# Side-chain replacements in a minibinder for TtgR

The starting design was a 63-residue, three-helix minibinder modelled against TtgR, an HTH-type transcriptional regulator from Actinomycetes.

Target sequence: MGNREDLLAGARRAILERGVAKVTARDIAAEAGVSLAAIGYHFGSKDELVTAALLESVGDGIGDGMEAIVGETAALPMLDGFAQLWDRIPTVFAENREALLASLENTVRVLRDADGARALGDAAEQGYQGIAEQLRASHPELDDAQVQAVAKLDFALVQSLGIMWLMNPQSLPSGAELALAVTALARD

Starting binder: MLTKKAQFLFDVFKDYVEEARKKGSGWSLIFFAINFIGLGADEIEDDPEIKSEFFKRVRELLR

Modelled complex:
């Protein structure tokens, strides 16, 4: 392909081999099979290239896929959007199987450290705030407690459904089944 | 304080979080943060004082 894609792939390999602190522009150029000048041309600097490679390596098609579905269903009634998100999530998992595995592995690894667990909790709270902002914009009838509760439910569901999908894709409840369950629980 | 490696990783994380906040991209933020916090912990796992400072900086940013 082009030198840009080769540089990104080379940077990922060089980082794995030498670590972020030790990797050099020469290491990356060698791994990519291109000249040092290509780094300056495509990225401006070694640090910008390493930044791009890190973002690509930890970029998460699951989160981006969910953002896309939520954006596409924002105008629907709340429960219909909920059902559509969870009807469509298996496609996101299938397209991002390695990212799903990596997210689970990273969660367990960080949770072994108490400071790490608190950092993950703070990240989740920031995410809930963003999700709640989107829900409030699309559904102004919901109050703050309601949008927070839905955001937390959705995060719990994606974690659980991701594990279930990895075990057996056919085991997942449909979004329609989940919406039915919510309606059944809300009776009386 | 942070080492050069830990500071660089934190700066990458900070830039992403600030962009995600501007866009209101909560799903992207959560999944990115999970993976990046994991990566940062791996890169500095041999130094518990640096790891603790890294997590402290991450938490301050996220509040």
């Amino acid at each position: 392909m082009g030198n840009r894609e080769d540089l990104l792939a080379g940077a990922r390999r060089a980082i794995l081999e030498r670590g972020v602190a030790k990797v050099t522009a020469r290491d990356i150029a060698a791994e990519a099979g291109v000249s040092l000048a290509a780094i300056g041309y495509h990225f401006g600097s070694k640090d910008e290239l390493v930044t791009a490679a890190l973002l690509e390596s930890v970029g998460d098609g699951i989160g981006d896929g969910m953002e896309a579905i939520v954006g596409e269903t924002a105008a629907l009634p709340m429960l219909d959007g909920f059902a559509q998100l969870w009807d469509r999530i298996p496609t996101v998992f299938a397209e991002n199987r390695e990212a799903l595995l990596a997210s689970l592995e990273n969660t367990v690894r960080v949770l072994r450290d108490a400071d790490g667990a608190r950092a993950l909790g703070d990240a989740a709270e920031q995410g809930y705030q963003g999700i709640a902002e989107q829900l409030r914009a699309s559904h102004p009838e919901l109050d703050d407690a309601q949008v927070q509760a839905v955001a937390k439910l959705d995060f719990a569901l994606v974690q659980s459904l991701g594990i279930m999908w990895l075990m057996n894709p056919q085991s997942l409840p449909s979004g329609a089944e989940l919406a039915l369950a919510v309606t059944a629980l809300a009776r009386d | 304080m942070l080492t050069k490696k830990a500071q660089f990783l934190f700066d990458v994380f900070k830039d992403y979080v600030e962009e995600a906040r501007k866009k209101g991209s909560g799903w992207s933020l959560i999944f990115f943060a999970i993976n990046f916090i994991g990566l940062g912990a791996d890169e500095i796992e041999d130094d518990p004082e640096i790891k603790s400072e890294f997590f402290k900086r991450v938490r301050e940013l996220l509040r």

The binder's second helix formed the middle of the interface, setting Trp27, Ile30, Phe31 and Ile34 against the target's helices. Its first helix lay along the target's Val20, Val50 and Leu55, and its third along the stretch from Asp113 to Gln126.

All structures and binding effects here, however plausible, were computed and not measured. Each mutant was built on and compared with the best design so far, called the reference. Replaced residues always belong to the binder, and the partners they touch to the target.

1. The first mutant combined G26N and S52N. Gly26 had grazed Glu67, Gly127, Gly130 and Ile131, while Ser52 hydrogen-bonded to Asp115. These replacements yielded a far looser predicted binder. The mutant could not be placed reliably, so contacts offered no explanation, though asparagine may have needed more room than the glycine site allowed.

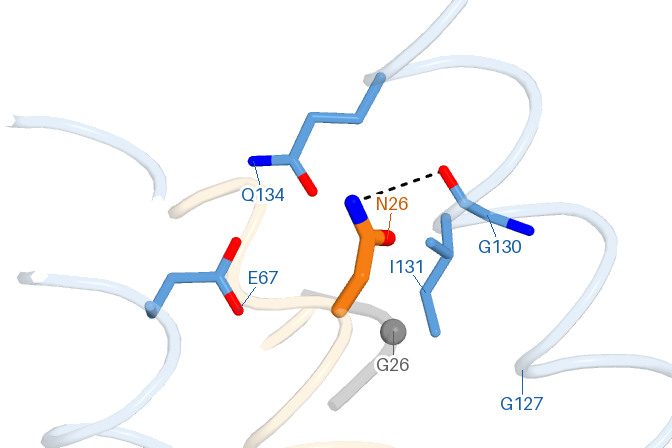
G26N beside the target's Glu67, Gly127, Gly130 and Ile131, with the old residue gray, the new one orange and target residues blue. In every panel, a dashed line is a polar contact in that particular model; some don't hold up in repeat predictions, and the text doesn't count them.

2. I34V and F55I changed an isoleucine resting on Ser103 and Leu120 and a phenylalanine lying over Asp113, Asp115 and Gly116. Predicted binding came out weaker than for the reference. Val34 touched Thr107 and Leu120, and Ile55 kept only Asp115. The smaller side chains probably covered the surface less fully.

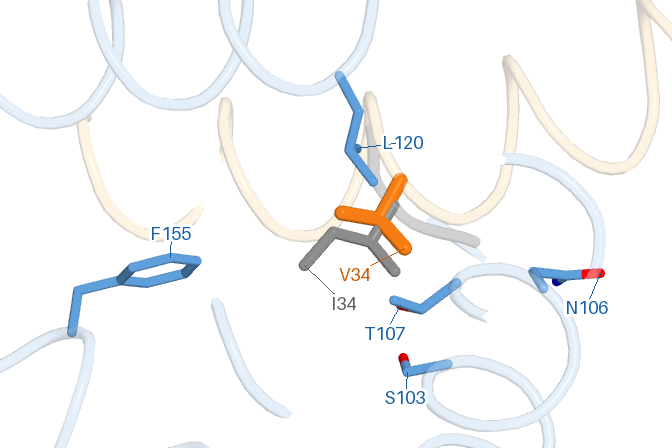
I34V with the target's Ser103, Thr107 and Leu120.

3. S25K and G38A altered two light contacts: Ser25 in a loop near Glu67 and Gln134, and Gly38 near Asn106, Arg109 and Val110. For this mutant, the computed strength of binding grew, and both replacements were carried forward in a new reference. Lys25 leaned on Glu67 and Ala38 on Asn106, while the binder's Lys51 gained a salt bridge to Asp113. Lysine may have suited its acidic neighbour, and alanine generally steadies a helix better than glycine; either could have helped.

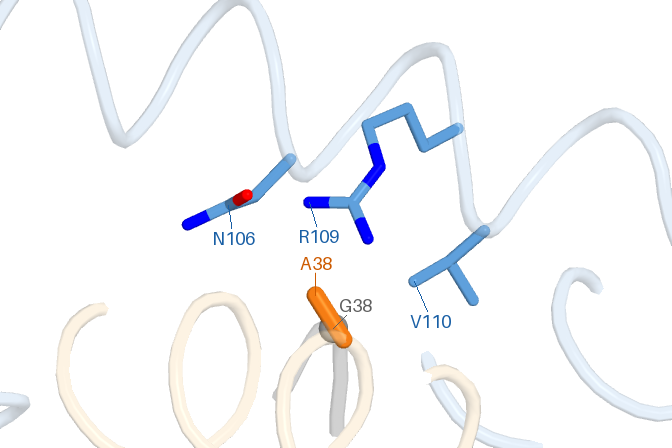
G38A with the target's Asn106, Arg109 and Val110.

4. R21M and F36S replaced an arginine hydrogen-bonded to Gln126 and a ring resting on Val58. Relative to the reference, modelled binding deteriorated sharply. Met21 only brushed Gln126, Ser36 met Leu55, and the first helix lost contact with the target's Val20, Ala21 and Asp47. The hydrogen bond, the ring or both may have held the binder in position.

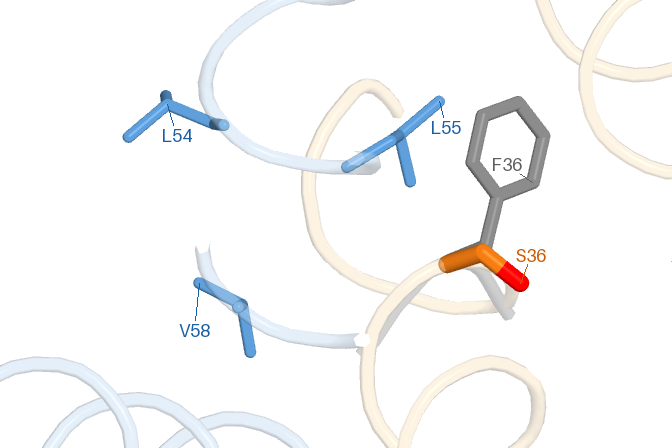
F36S with the target's Leu54, Leu55 and Val58.

5. Next came S28D and F55Y. Ser28 had hydrogen-bonded to Asp64, and Phe55 lay against Asp115 and Gly116. For this mutant, predicted affinity declined. Asp28 put a negative charge beside Asp64, a likely source of repulsion. Tyr55 added contact with Asp113, but the binder's Lys51 lost its salt bridge there.

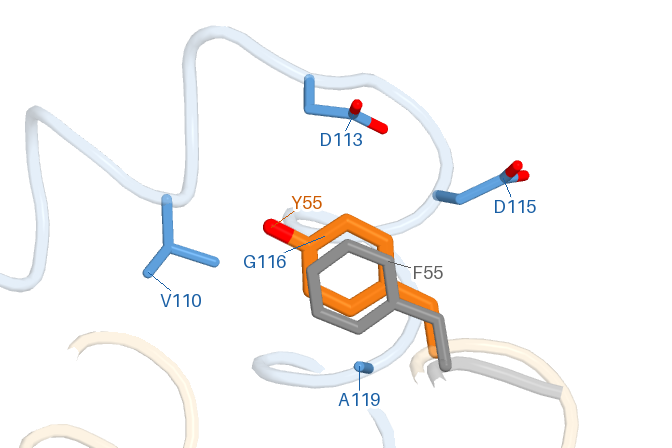
F55Y with the target's Asp113, Asp115 and Gly116.

6. Y16L and F31Y changed Tyr16, on Leu55, and Phe31, nestled among Asp60, Ile62, Gly63 and Val158. Applied to the reference, they yielded a much looser binder in the prediction. Leu16 still touched Leu55, whereas Tyr31 gave up Asp60 and Val158 and reached Ser103. Its hydroxyl may have fitted poorly in this partly hydrophobic site, though the leucine could also have contributed.

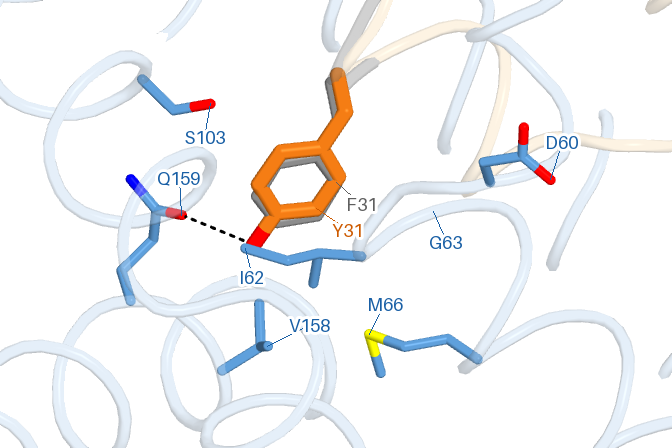
F31Y with the target's Asp60, Ile62, Ser103 and Val158.

7. A38Q and S52F enlarged Ala38, which sat against Asn106, and Ser52, by now only skimming Asp115. With this pair, computed binding came out weaker. Gln38 extended to Arg109 and hydrogen-bonded to the Val110 backbone, and Phe52 lay on Asp115. These added contacts did not explain the decline, although the binder's Glu43 lost Val20.

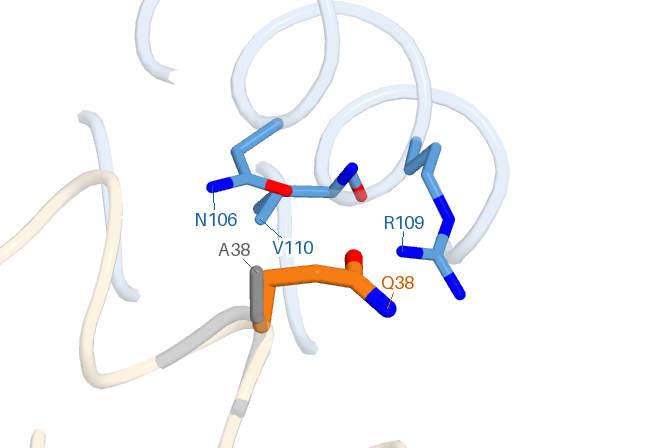
A38Q with the target's Asn106, Arg109 and Val110.

8. D42H and E43I replaced two acids. Asp42 had formed a salt bridge with Arg109, and Glu43 a hydrogen bond to the Val20 backbone. The expected strength of binding shrank. Neither new side chain held a consistent contact, suggesting that one or both polar links had been useful.

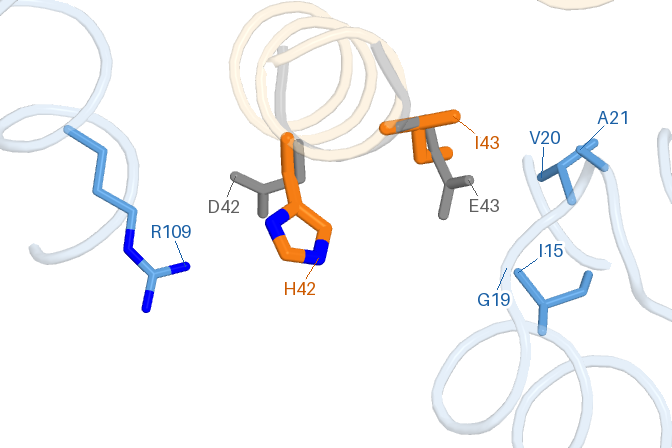
E43I and D42H with the target's Val20, Ala21 and Arg109.

9. K25H and I34Y changed Lys25, against Glu67, and Ile34, against Asn106, Thr107 and Leu120. Compared with the reference, predicted binding deteriorated greatly. His25 stayed on Glu67, but Tyr34 traded Asn106 and Thr107 for Ala123, Ala124 and Phe155, and the binder's Phe8 lost its usual partners. The larger ring may have pushed the binder out of register.

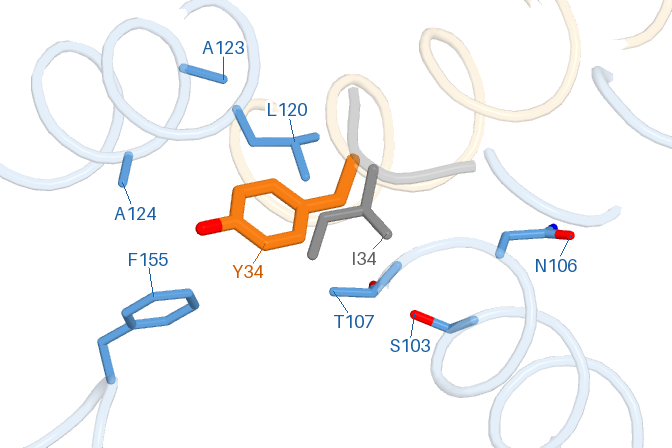
I34Y with the target's Leu120, Ala123, Ala124 and Phe155.

10. F32Y and F36I altered two rings that shared Val58, with Phe32 also touching Leu55. For this mutant, modelled affinity declined. Both new residues touched Leu55, and Tyr32 reached Gly59, but neither retained Val58. Giving up that hydrophobic contact was a plausible cost.

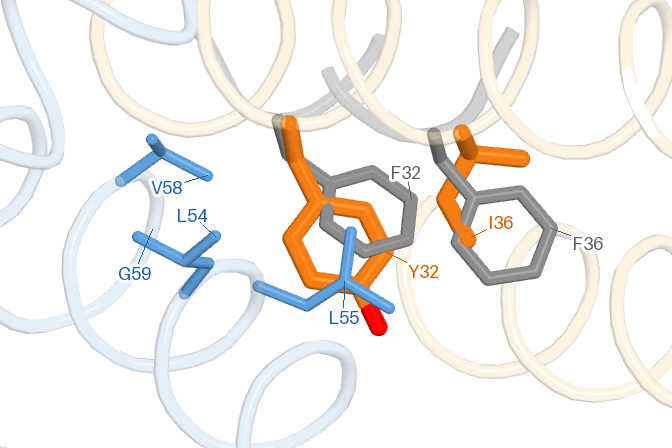
F32Y and F36I with the target's Leu55, Val58 and Gly59.

11. S28N and R59E came together. Ser28 had hydrogen-bonded to Asp64, while Arg59 lay along Arg118 and Ala119 and formed a salt bridge with Asp122. The pair yielded a far looser predicted binder. Asn28 kept a hydrogen bond to Asp64, but Glu59 faced Asp122 with a like charge. That repulsion probably outweighed any relief from removing a positive charge beside Arg118.

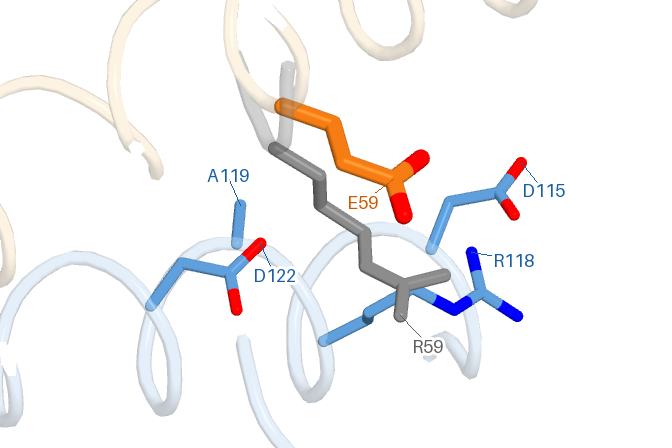
R59E with the target's Arg118, Ala119 and Asp122.

12. F8H and R59H put histidine in place of Phe8, which covered Val20, Asp47 and Val50, and Arg59, the partner of Asp122. Computed binding came out much weaker than for the reference. His8 merely grazed Glu48 and Thr51, and His59 hydrogen-bonded to Asp122. Being polar and mostly neutral, histidine seemed a poor substitute for a hydrophobic ring or a full charge.

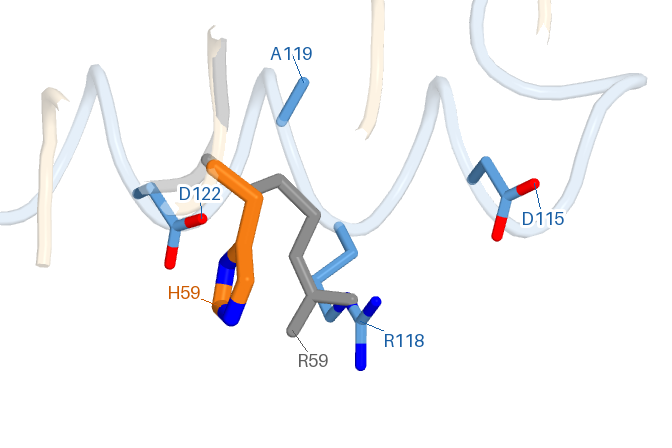
R59H with the target's Arg118 and Asp122.

13. K5F and A38L changed Lys5, on Ala21, and Ala38, on Asn106. The predicted strength of binding shrank considerably. Phe5 touched Val20, and Leu38 spread over Ser103, Asn106 and Val110, while the binder's Ile34 lost Asn106 and Thr107. Leucine may have crowded this neighbour, one helical turn away.

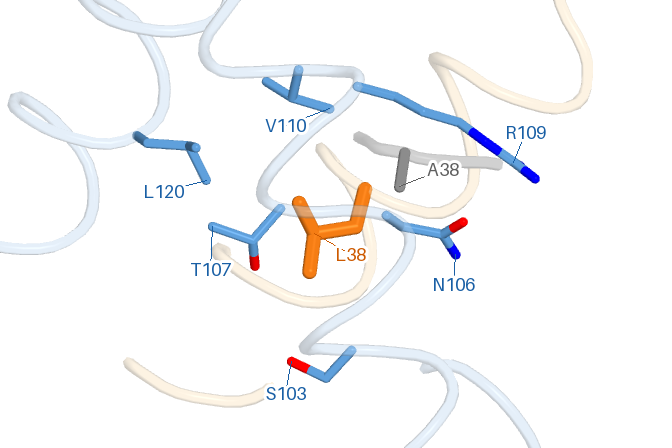
A38L with the target's Ser103, Asn106, Thr107 and Val110.

14. D42V and R59I swapped the residues paired with Arg109 and Asp122 for hydrophobic ones. Relative to the reference, expected binding deteriorated steeply. Val42 still touched Arg109, and Ile59 lay on Arg118 and Ala119, but both salt bridges were gone. Simple contact apparently could not stand in for complementary charge.

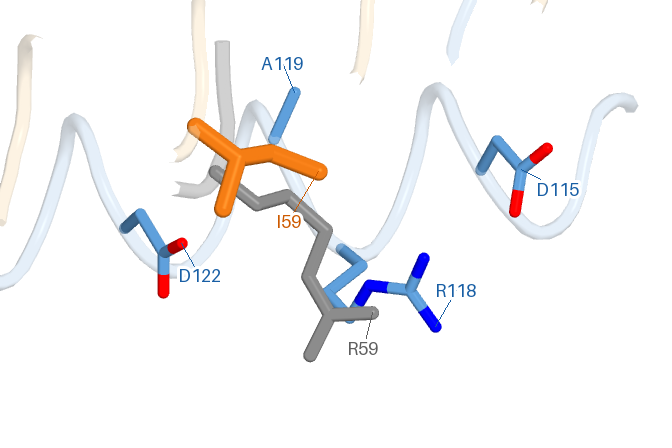
R59I with the target's Arg118, Ala119 and Asp122.

15. W27H and V58E changed Trp27, whose partners included Met66, Ile131, Phe155 and Val158, and the binder's own Val58, which just reached Ala119. They yielded a far looser binder in the model, with no dependable placement. Histidine may have been too small and polar for the pocket, but there were no contacts to confirm this or rule out the glutamate.

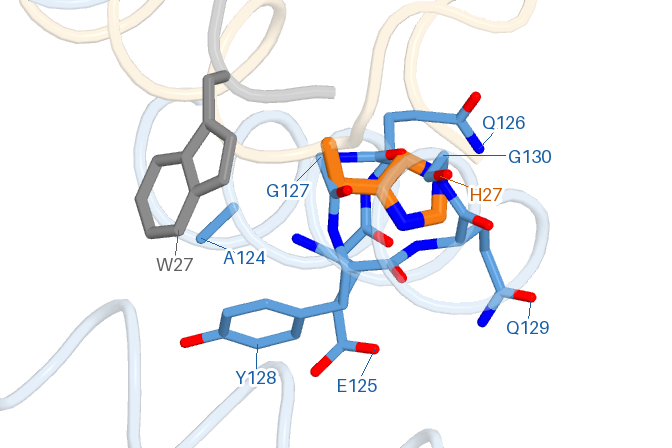
W27H, laid onto the earlier design's pose, with the target's Ala124 through Gly130.

16. G26R and F36M replaced Gly26, whose backbone hydrogen-bonded to Glu67, and Phe36, on the target's Val58. Predicted binding came out far weaker. Arg26 kept that bond and added contacts with Gly130 and Gln134, while Met36 moved to Leu55. The first helix lost the target's Val20, Ala21 and Asp47, as it had with serine or isoleucine at position 36, suggesting that the ring helped orient the binder.

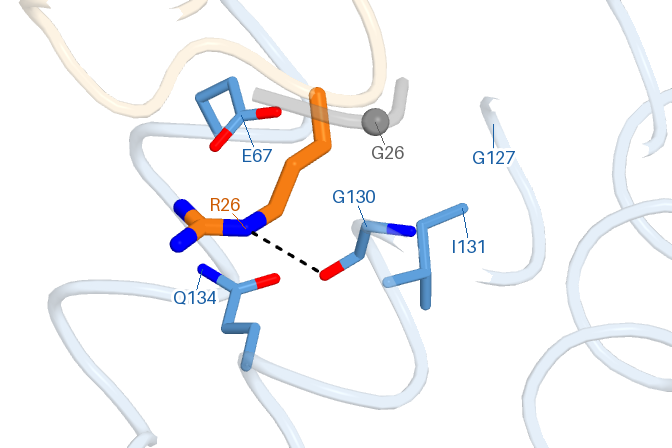
G26R with the target's Glu67, Gly130 and Gln134.

17. L39Y and D42A changed Leu39, against Leu54 and Val58, and Asp42, paired with Arg109. For this mutant, the modelled strength of binding shrank greatly. Tyr39 shifted to Leu55 and hydrogen-bonded to Thr51, Ala42 made no lasting contact, and the first helix changed partners. The missing salt bridge, the added bulk or both could have been responsible.

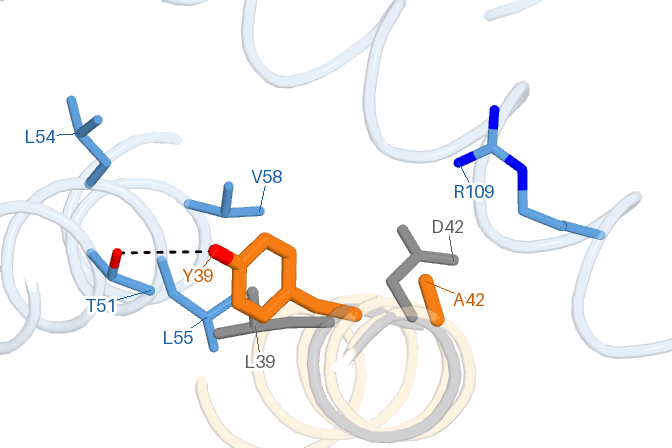
L39Y and D42A with the target's Thr51, Leu54, Leu55, Val58 and Arg109.

18. W27F and R63Q replaced Trp27, in the pocket lined by Met66, Ile131, Phe155 and Val158, and the terminal Arg63, salt-bridged to Asp122. Predicted affinity improved, and this mutant became the reference. Phe27 kept Met66 and Ile131 but released Phe155 and Val158, and Gln63 only brushed Asp122 and Gln126. Meanwhile, the binder's Ile30 gained Tyr128 and its Phe31 gained Phe155. The smaller ring perhaps let its neighbours settle in, though neither replacement was tested alone.

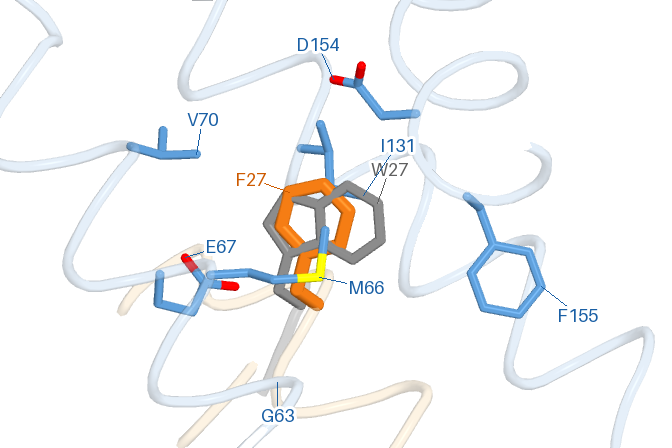
W27F with the target's Met66, Glu67, Ile131 and Phe155.

The best design overall carried S25K, W27F, G38A and R63Q. It was predicted to bind far better than the starting design, with a confidently modelled interface.

Final binder: MLTKKAQFLFDVFKDYVEEARKKGKGFSLIFFAINFIALGADEIEDDPEIKSEFFKRVRELLQ

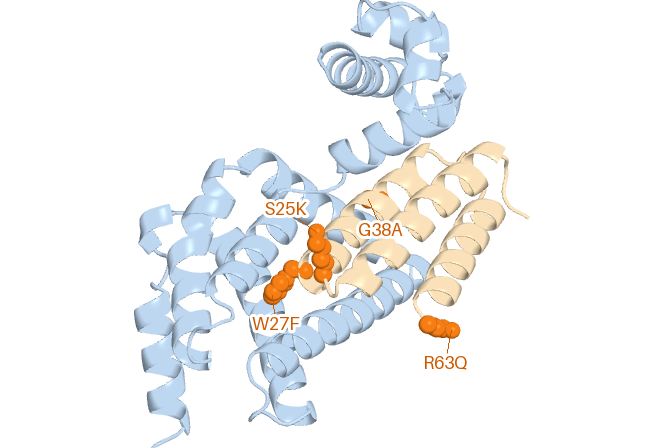
The final complex, with the target pale blue, the binder pale orange and side chains that differ from the start as orange spheres.

Because replacements came in pairs, the lessons for single positions remain inferences. The predictions favored a hydrophobic second helix, with the binder's Phe27, Ile30, Phe31 and Ile34 fitted among the target's Met66, Leu120, Ile131 and Phe155. Beside them, the binder's Phe32 and Phe36 covered the target's Val58, and its Phe8 rested on Val20 and Val50. Small residues suited binder positions 26 and 38, glycine and alanine respectively. Among polar contacts, the predictions favored serine at 28 facing the target's Asp64, an acid at 42 facing Arg109 and arginine at 59 facing Asp122.

They disfavored mutants that broke those two salt bridges, placed acids beside the target's Asp64 or Asp122, made the rings at binder positions 8, 27 or 31 more polar, removed the ring at 36, or added bulk at 26, 34 or 38 beyond that of the final design.